The target was the UPF0311 protein SLG_12850.

Target sequence: MIPAGAVIPGLEFVYEAEGDLDPPIPIGETVDGTRRIIPIRAGGRVEGPLIRGRLVGGASDWQLTRGDGVTVADAIYALHTDDDVVIQIRNRGLRHGPPEVMARLGAGEDVDPADYYFRTVPEFIAPIGKYDWMNRSIFLCSGARYKAGIKLWVWRVT

Starting binder sequence: SDSINENFLVYDEKGNLAAIFINGEKVTKENFPVPESEAEKAIERLKELGKEIKDKSSSEAKKLAQKYLKEVGLDLEVYDAYRESGVWYINAR

The two are predicted to dock like this:
Amino acid sequence: MIPAGAVIPGLEFVYEAEGDLDPPIPIGETVDGTRRIIPIRAGGRVEGPLIRGRLVGGASDWQLTRGDGVTVADAIYALHTDDDVVIQIRNRGLRHGPPEVMARLGAGEDVDPADYYFRTVPEFIAPIGKYDWMNRSIFLCSGARYKAGIKLWVWRVT
Amino acid sequence: SDSINENFLVYDEKGNLAAIFINGEKVTKENFPVPESEAEKAIERLKELGKEIKDKSSSEAKKLAQKYLKEVGLDLEVYDAYRESGVWYINAR
Repeated sequence: MIPAGAVIPGLEFVYEAEGDLDPPIPIGETVDGTRRIIPIRAGGRVEGPLIRGRLVGGASDWQLTRGDGVTVADAIYALHTDDDVVIQIRNRGLRHGPPEVMARLGAGEDVDPADYYFRTVPEFIAPIGKYDWMNRSIFLCSGARYKAGIKLWVWRVT
Repeated sequence: SDSINENFLVYDEKGNLAAIFINGEKVTKENFPVPESEAEKAIERLKELGKEIKDKSSSEAKKLAQKYLKEVGLDLEVYDAYRESGVWYINAR
């Protein structure tokens, strides 16, 4: 039951992004789990009603897989818009799911991304100008992991 | 994408071998990168790895996986081993 008078947040679609990944660079076992760096290739497409562009190179997900099996994403990258604006993104979140679903995903099977949990909270730093609205909102993201890369759906919290 | 060059093994929560990927392609005994007469034996040996790593740490699993890959004739270095949501991933290059 939602409390009376509660402000219920909504979601407005912002963009879909695709990213190809390079092979991981292992850090290995640390006190809080196993860590690796997942390089993110330049050129992944970002498409949305108010923003379009491509991912900038030199980016990585600084990934931790905890002892409880939850994978923690921590990606720092940038979007270069079609109208020549660069926006920094830091996207942190969690990935996990039922073991049988995750085994199918890992084996390269076609898995509906709604069947596992891949949710993140991207933060944007946009320059003053056309995309400054990104500096004044909180965003949520759902994602899909495919054999070749990832797909992300970003939503503004209204 | 560069994922076509990845080498990894996937084991389900019960320790069963779910997939083998070599150079980005899923492999079976028919396309395993060793002489055909050795492929079935190699895969059976890799299935045994899943039982052995089930309760191991990531460091222990990495060492065991390296031993098994060498035994089956795969000239690959295991550089990571981790368990996500009950699933073991063994990554090699």

Nothing was measured experimentally; all structures and binding effects are computational predictions.

## Trial 1: A19F

The first parent was the starting binder, whose Ala19, on strand 2, rested against the target's helical Ala107. Taken alone, the A19F variant was predicted to bind far less tightly. It could not be placed reliably on the target, perhaps because a ring had no room where a methyl group had fitted.

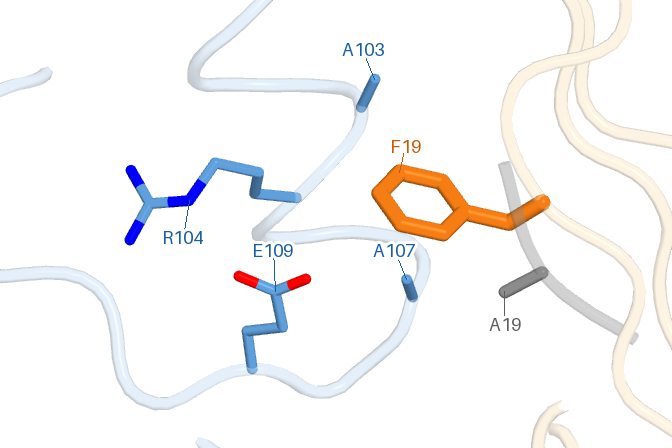
A19F near target Ala103 and Ala107, with the old side chain gray, the new one orange and target residues blue. The close-ups each come from a single predicted structure, whose polar contacts are dashed; a bond that most other predictions lack is treated as absent in the text.

## Trial 2: D2Y

Asp2, in the binder's N-terminal loop, only grazed target Arg41. The D2Y variant was expected to show binding on par with the parent, which was retained. The tyrosine brushed target Arg41 and Ala148, probably too lightly to matter.

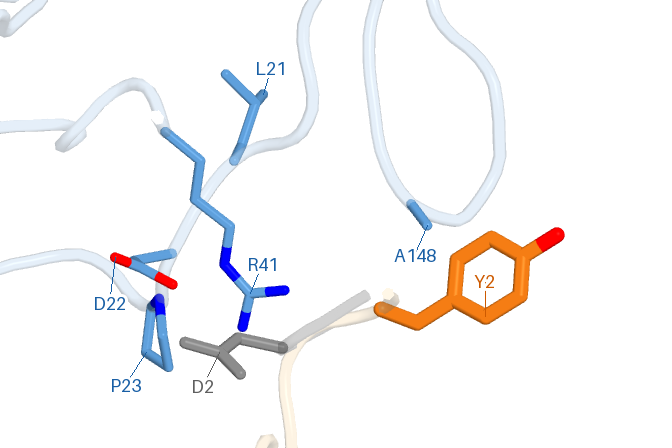
D2Y near target Arg41 and Ala148.

## Trial 3: D12Y/A18M

Binder Asp12, in a loop, and Ala18, on strand 2, just reached target Ala103 and Ala107, respectively. With D12Y/A18M, the computed affinity fell sharply. No dependable binding geometry emerged; either larger side chain may have crowded the target helix.

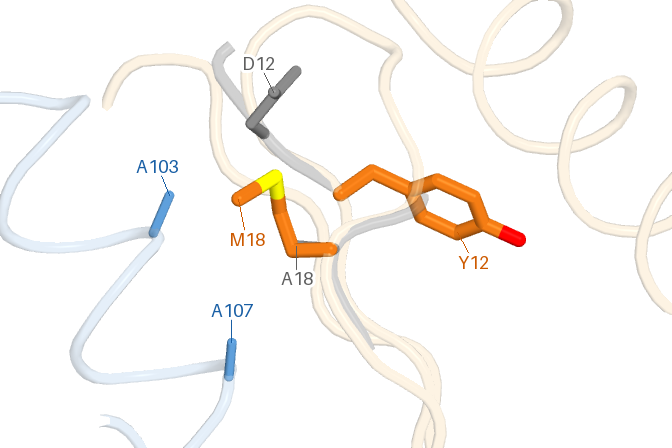
D12Y/A18M superposed on the parent's pose, with target Ala103 and Ala107.

## Trial 4: Y89I

Tyr89, on binder strand 4, lay against target Gly106. When modelled, Y89I looked neutral, and it was not kept. Isoleucine found no lasting contact and binder Lys26 lost its hydrogen bond to the backbone of target Ala107, but binder Glu84 gained possibly compensating packing with target Met102.

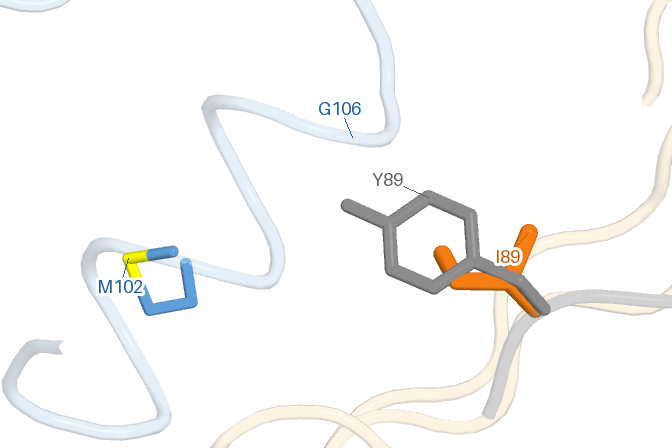
Y89I near target Met102 and Gly106.

## Trial 5: S3D/K26G/E84D

Binder Ser3 had no regular partner, while Lys26, also in a loop, hydrogen-bonded to the backbone of target Ala107. On binder strand 3, Glu84 packed against and hydrogen-bonded to target Thr71 and paired with target Arg95. What followed from S3D/K26G/E84D was a severe predicted impairment. The bound arrangement was uncertain, though removing the lysine side chain and shortening the glutamate could both have contributed.

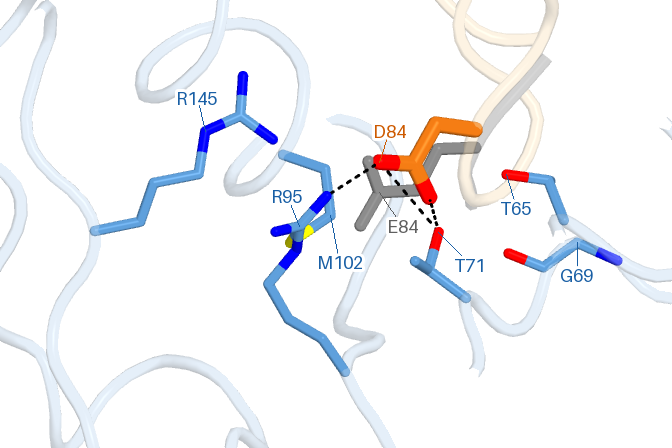
E84D near target Thr71, Arg95 and Met102.

## Trial 6: E13D/S58Y

The binder's loop residue Glu13 touched target Pro99, and its Ser58, on helix 2, skimmed target Glu29 and Thr34. When E13D/S58Y was introduced, predicted binding improved, and the variant became the parent. Asp13 kept the proline contact, while Tyr58 covered target Gly28, Glu29 and Thr34. This added packing plausibly outweighed a lost hydrogen bond from binder Ser59 to Glu29, although neither substitution was tested alone.

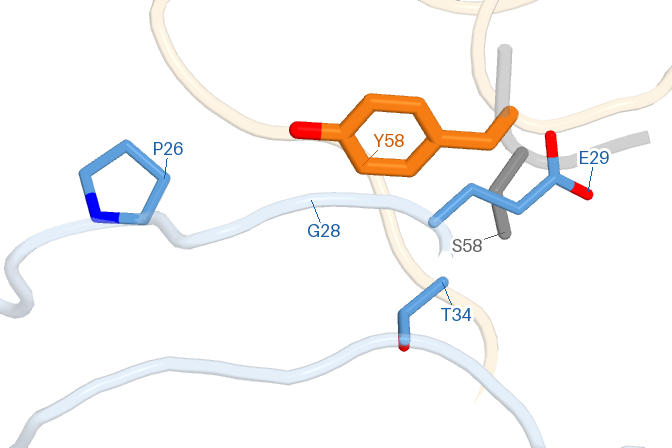
S58Y near target Gly28, Glu29 and Thr34.

## Trial 7: F8E

Phe8, on binder strand 1, made only glancing contact with target Gly106. By itself, F8E was predicted to tighten binding, and it was carried forward. Glu8 formed a salt bridge with target Lys147, which lost a hydrogen bond to the backbone of binder Gly24. A complementary charge apparently served better than an underused ring.

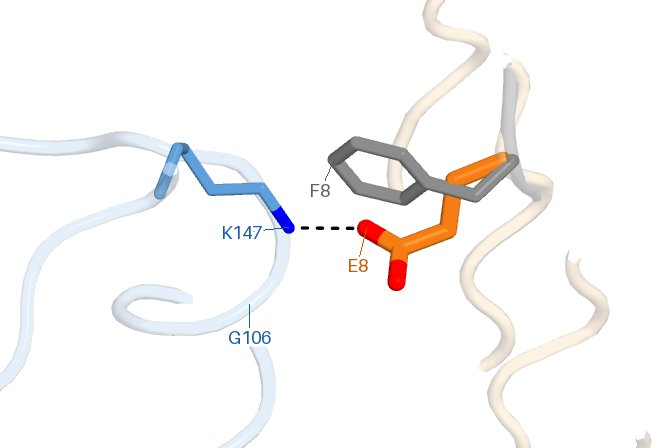
F8E near target Gly106 and Lys147.

## Trial 8: S3Y/V10K/Y58N

Binder Ser3 now skirted target Leu21, Asp22, Pro23 and Arg41. The binder's Val10, on strand 1, met target Gly106, and its Tyr58 covered target Gly28, Glu29 and Thr34. The S3Y/V10K/Y58N variant was expected to show much weaker binding than the parent. No trustworthy placement was found; forcing a charged lysine against the target helix was one possible cause.

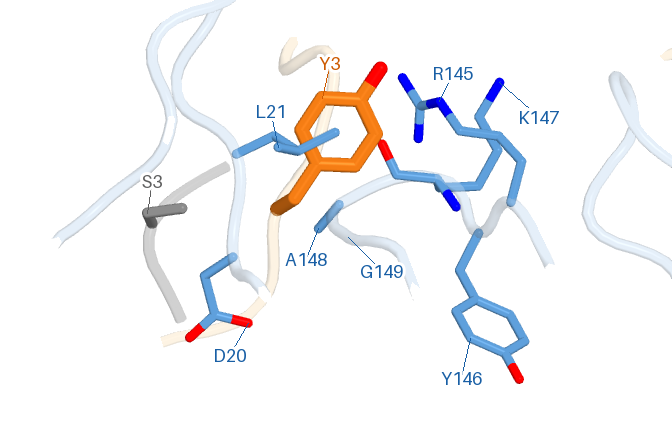
S3Y superposed on the parent's pose, with target Leu21, Arg145 and Lys147.

## Trial 9: I4D/Y58L

The binder's loop residue Ile4 touched target Asp22 and Ala148, and its Tyr58 still spanned target Gly28, Glu29 and Thr34. With I4D/Y58L, the computed affinity stayed about where it was, and the parent stood. Leu58 held Glu29 and Thr34, but Asp4 merely grazed target Pro23. Binder Asp80 lost its salt bridge to target Arg36, and binder Ser85 its hydrogen bond to target Gly97. The contacts did not explain why these losses were tolerated.

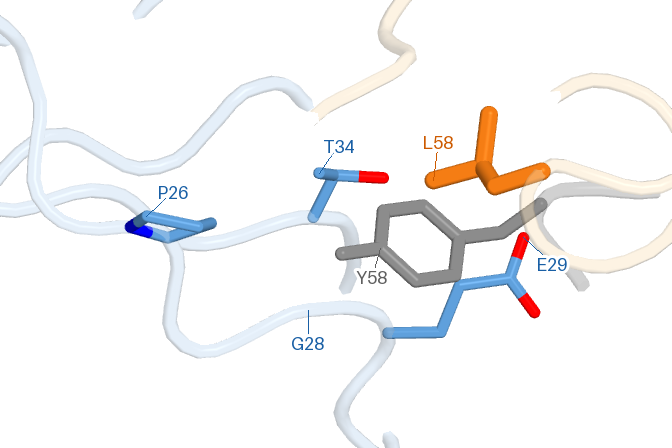
Y58L near target Glu29 and Thr34.

## Trial 10: I4P/E84D

Binder Ile4 lay against target Asp22 and Ala148, while binder Glu84 engaged target Thr71, Arg95 and Met102. In the calculation, I4P/E84D looked like a step down. Pro4 met target Pro23 and Ala148; Asp84 kept the hydrogen bond and salt bridge but no longer packed against Thr71 or Met102. Either the shorter acid or the stiffer loop could have been responsible.

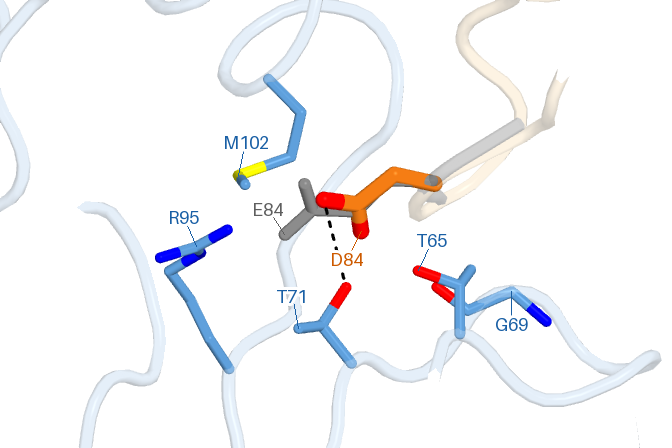
E84D with target Thr71, Arg95 and Met102.

## Trial 11: N5A/Y58V/Y79I

The binder's loop residue Asn5 lacked a consistent partner, its Tyr58 covered target Gly28, Glu29 and Thr34, and its Tyr79, on strand 3, touched target Pro24 and Pro26. The predicted consequence of N5A/Y58V/Y79I was enhanced binding, giving a new parent. Ala5 reached Pro24, Val58 retained Glu29 and Thr34, and Ile79 retained Pro26. Binder Asp2 gained a salt bridge to target Arg145, and binder Ser3 engaged target Leu21 and the Asp22 backbone. Together, the smaller side chains may have let the N-terminal loop settle closer.

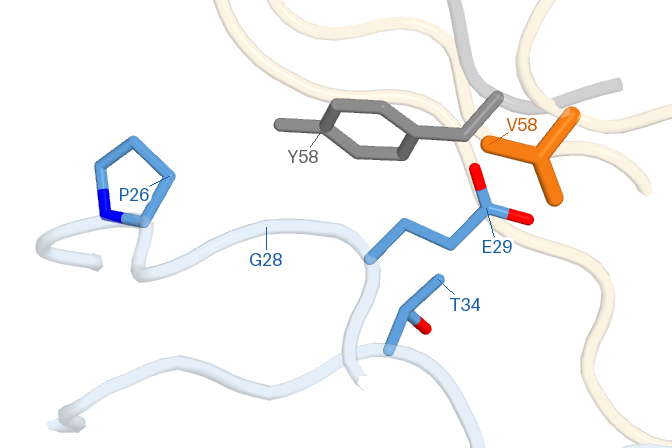
Y58V near target Glu29 and Thr34.

## Trial 12: S1L/D2Q/A5N

The backbone of binder Ser1 hydrogen-bonded to target Arg145, and binder Ala5 touched target Pro24. Binder Asp2 bonded with target Gln63, Arg95 and Arg145 but sat near the target's like-charged Asp61. When S1L/D2Q/A5N was introduced, modelled binding improved, and all three were kept. Leu1 lay against target Gly108 and Lys147, Gln2 only brushed target Lys147 and Ala148, and Asn5 held Pro24. Binder Ile4 added contacts with target Leu21 and Pro24. Nonpolar packing and relief of repulsion may have repaid the lost polar bonds.

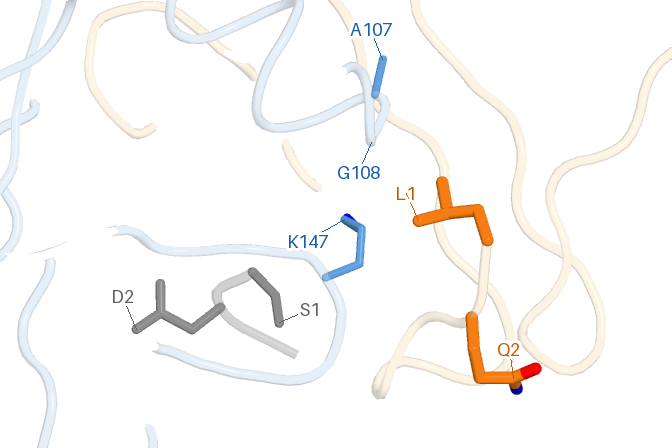
S1L/D2Q with target Ala107, Gly108 and Lys147, the old binder superposed on the new pose.

## Trial 13: D12E/D13L/Y82R

Binder Asp12 grazed target Ala103, binder Asp13 touched target Pro99, and Tyr82, on binder strand 3, lay across target Thr34, Arg36 and Thr65. The D12E/D13L/Y82R variant was predicted to bind far less tightly than the parent. Its position was unresolved, but replacing a ring with a positive charge beside Arg36 was a plausible liability.

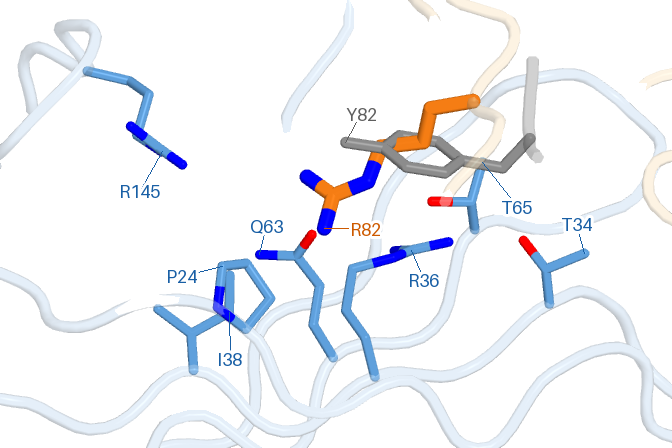
Y82R superposed on the parent's pose, with target Thr34, Arg36 and Thr65.

## Trial 14: D13W

Binder Asp13 rested on target Pro99. The D13W variant was expected to bind about as well as the parent and was not adopted. Tryptophan touched target Pro99 and Glu100, suggesting that this loop accepted bulk without profiting from it.

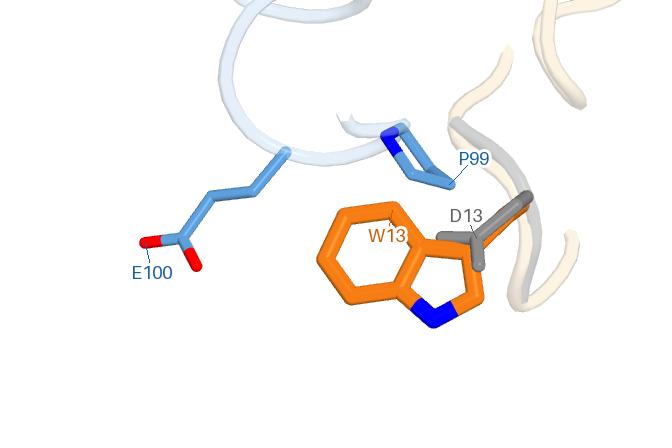
D13W near target Pro99 and Glu100.

## Trial 15: S3D/D80R

Binder Ser3 now touched target Lys147, while Asp80, on binder strand 3, met target Pro26 and paired with target Arg36. With S3D/D80R, the predicted affinity fell steeply. The binder shifted: Arg80 kept Pro26 but lost the salt bridge, Asp3 had no stable contact, and binder Ile4 left target Leu21, Pro24 and Ala148. Repulsion from Arg36 probably contributed, though its effect was not isolated.

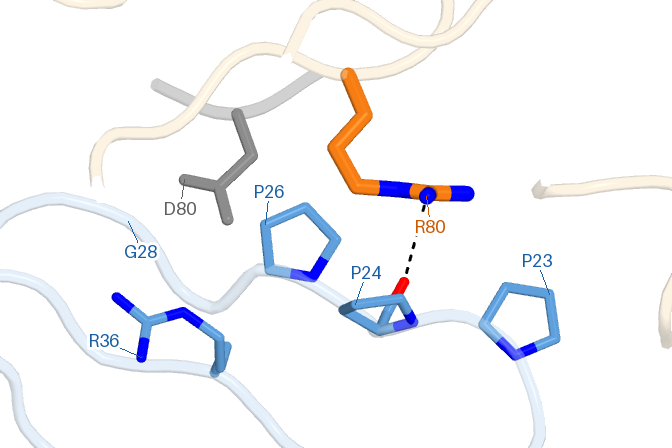
D80R near target Pro26 and Arg36.

## Trial 16: I4V/F21D/E84A

Binder Ile4 nestled among target Leu21, Asp22, Pro24 and Ala148 and shared a backbone hydrogen bond with target Lys147. Phe21, on binder strand 2, covered target Ala107 and Lys147, and binder Glu84 held target Thr71, Arg95 and Met102. When modelled, I4V/F21D/E84A looked like a major downgrade. Val4 and Ala84 made only marginal contacts, and a new salt bridge from Asp21 to Lys147 apparently could not offset the combined losses.

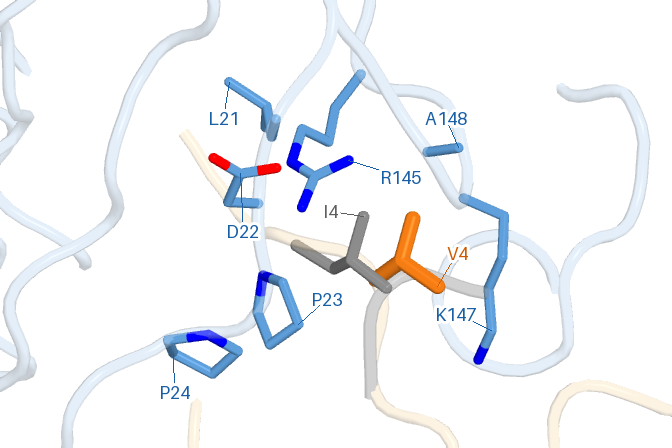
I4V near target Leu21, Pro24 and Ala148.

## Trial 17: Q2Y/N5W

Binder Gln2 skimmed target Lys147 and Ala148, and binder Asn5 touched target Pro24. Changing them by Q2Y/N5W had no net effect on predicted binding, so the parent remained. Tyr2 stayed peripheral, while Trp5 spread over target Pro24, Pro26 and Arg36. Why the broader contact brought no benefit was unclear.

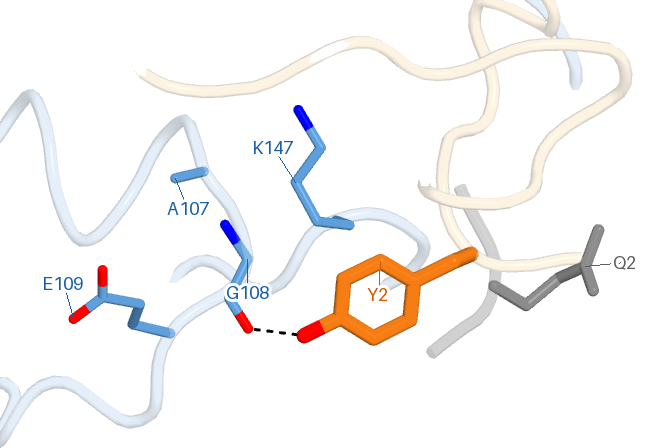
Q2Y near target Gly108 and Lys147.

## Trial 18: S3P

Binder Ser3 lay against target Lys147. When S3P was introduced into the parent, computed binding weakened. Proline made no persistent contact, and binder Ile4 lost target Leu21, suggesting that the constrained backbone had disturbed its neighbour.

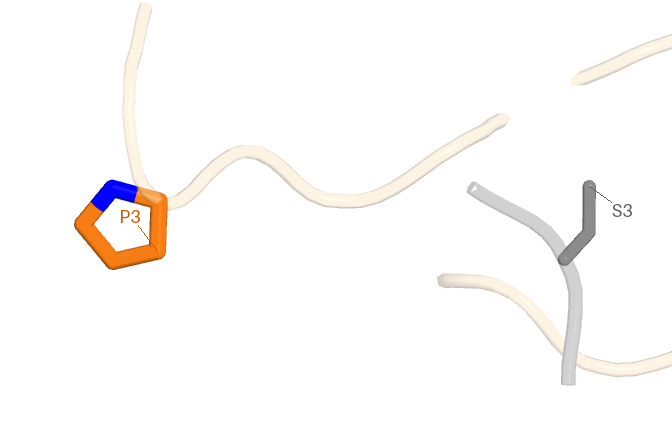
S3P, with the old binder superposed on the new pose.

## The best design and the target's preferences

The best design was the trial 12 variant, which differed from the start by S1L/D2Q/F8E/E13D/S58V/Y79I and was predicted to bind far better.

Final binder sequence: LQSINENELVYDDKGNLAAIFINGEKVTKENFPVPESEAEKAIERLKELGKEIKDKSVSEAKKLAQKYLKEVGLDLEVIDAYRESGVWYINAR

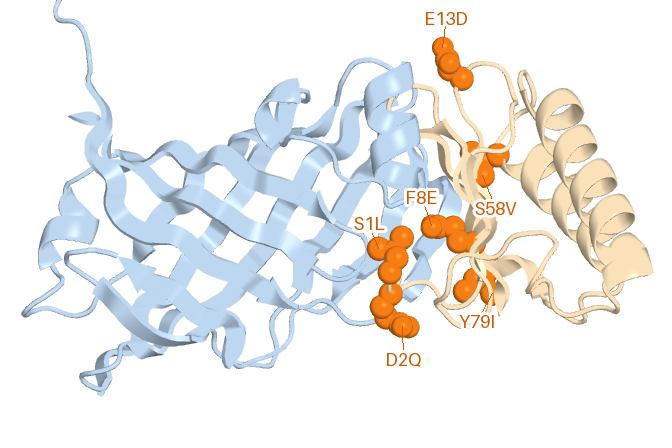
The final complex, with the target pale blue, the binder pale orange and side chains that differ from the start as orange spheres.

The predictions favored acidic binder residues facing the target's basic ones: Glu8 at Lys147, Asp80 at Arg36 and Glu84 at Arg95, where glutamate was also long enough to pack against target Thr71 and Met102. Of these, only Glu8 was tested alone.

They also favored fitted nonpolar contacts from the binder: Leu1 and Ile4 in the N-terminal loop, compact Val10 and Ala19 against the target helix, aromatic Phe21 and Tyr82, and medium-sized Val58 and Ile79 on the target strands. Extra aromatic bulk at binder positions 2, 5 and 13 brought no predicted gain.

The clearest things to avoid were a large ring at binder position 19 and proline at position 3. On the less direct evidence of combined substitutions, the predictions also disfavored positive charge at positions 10, 80 and 82, and trimming the side chains at positions 21 and 84.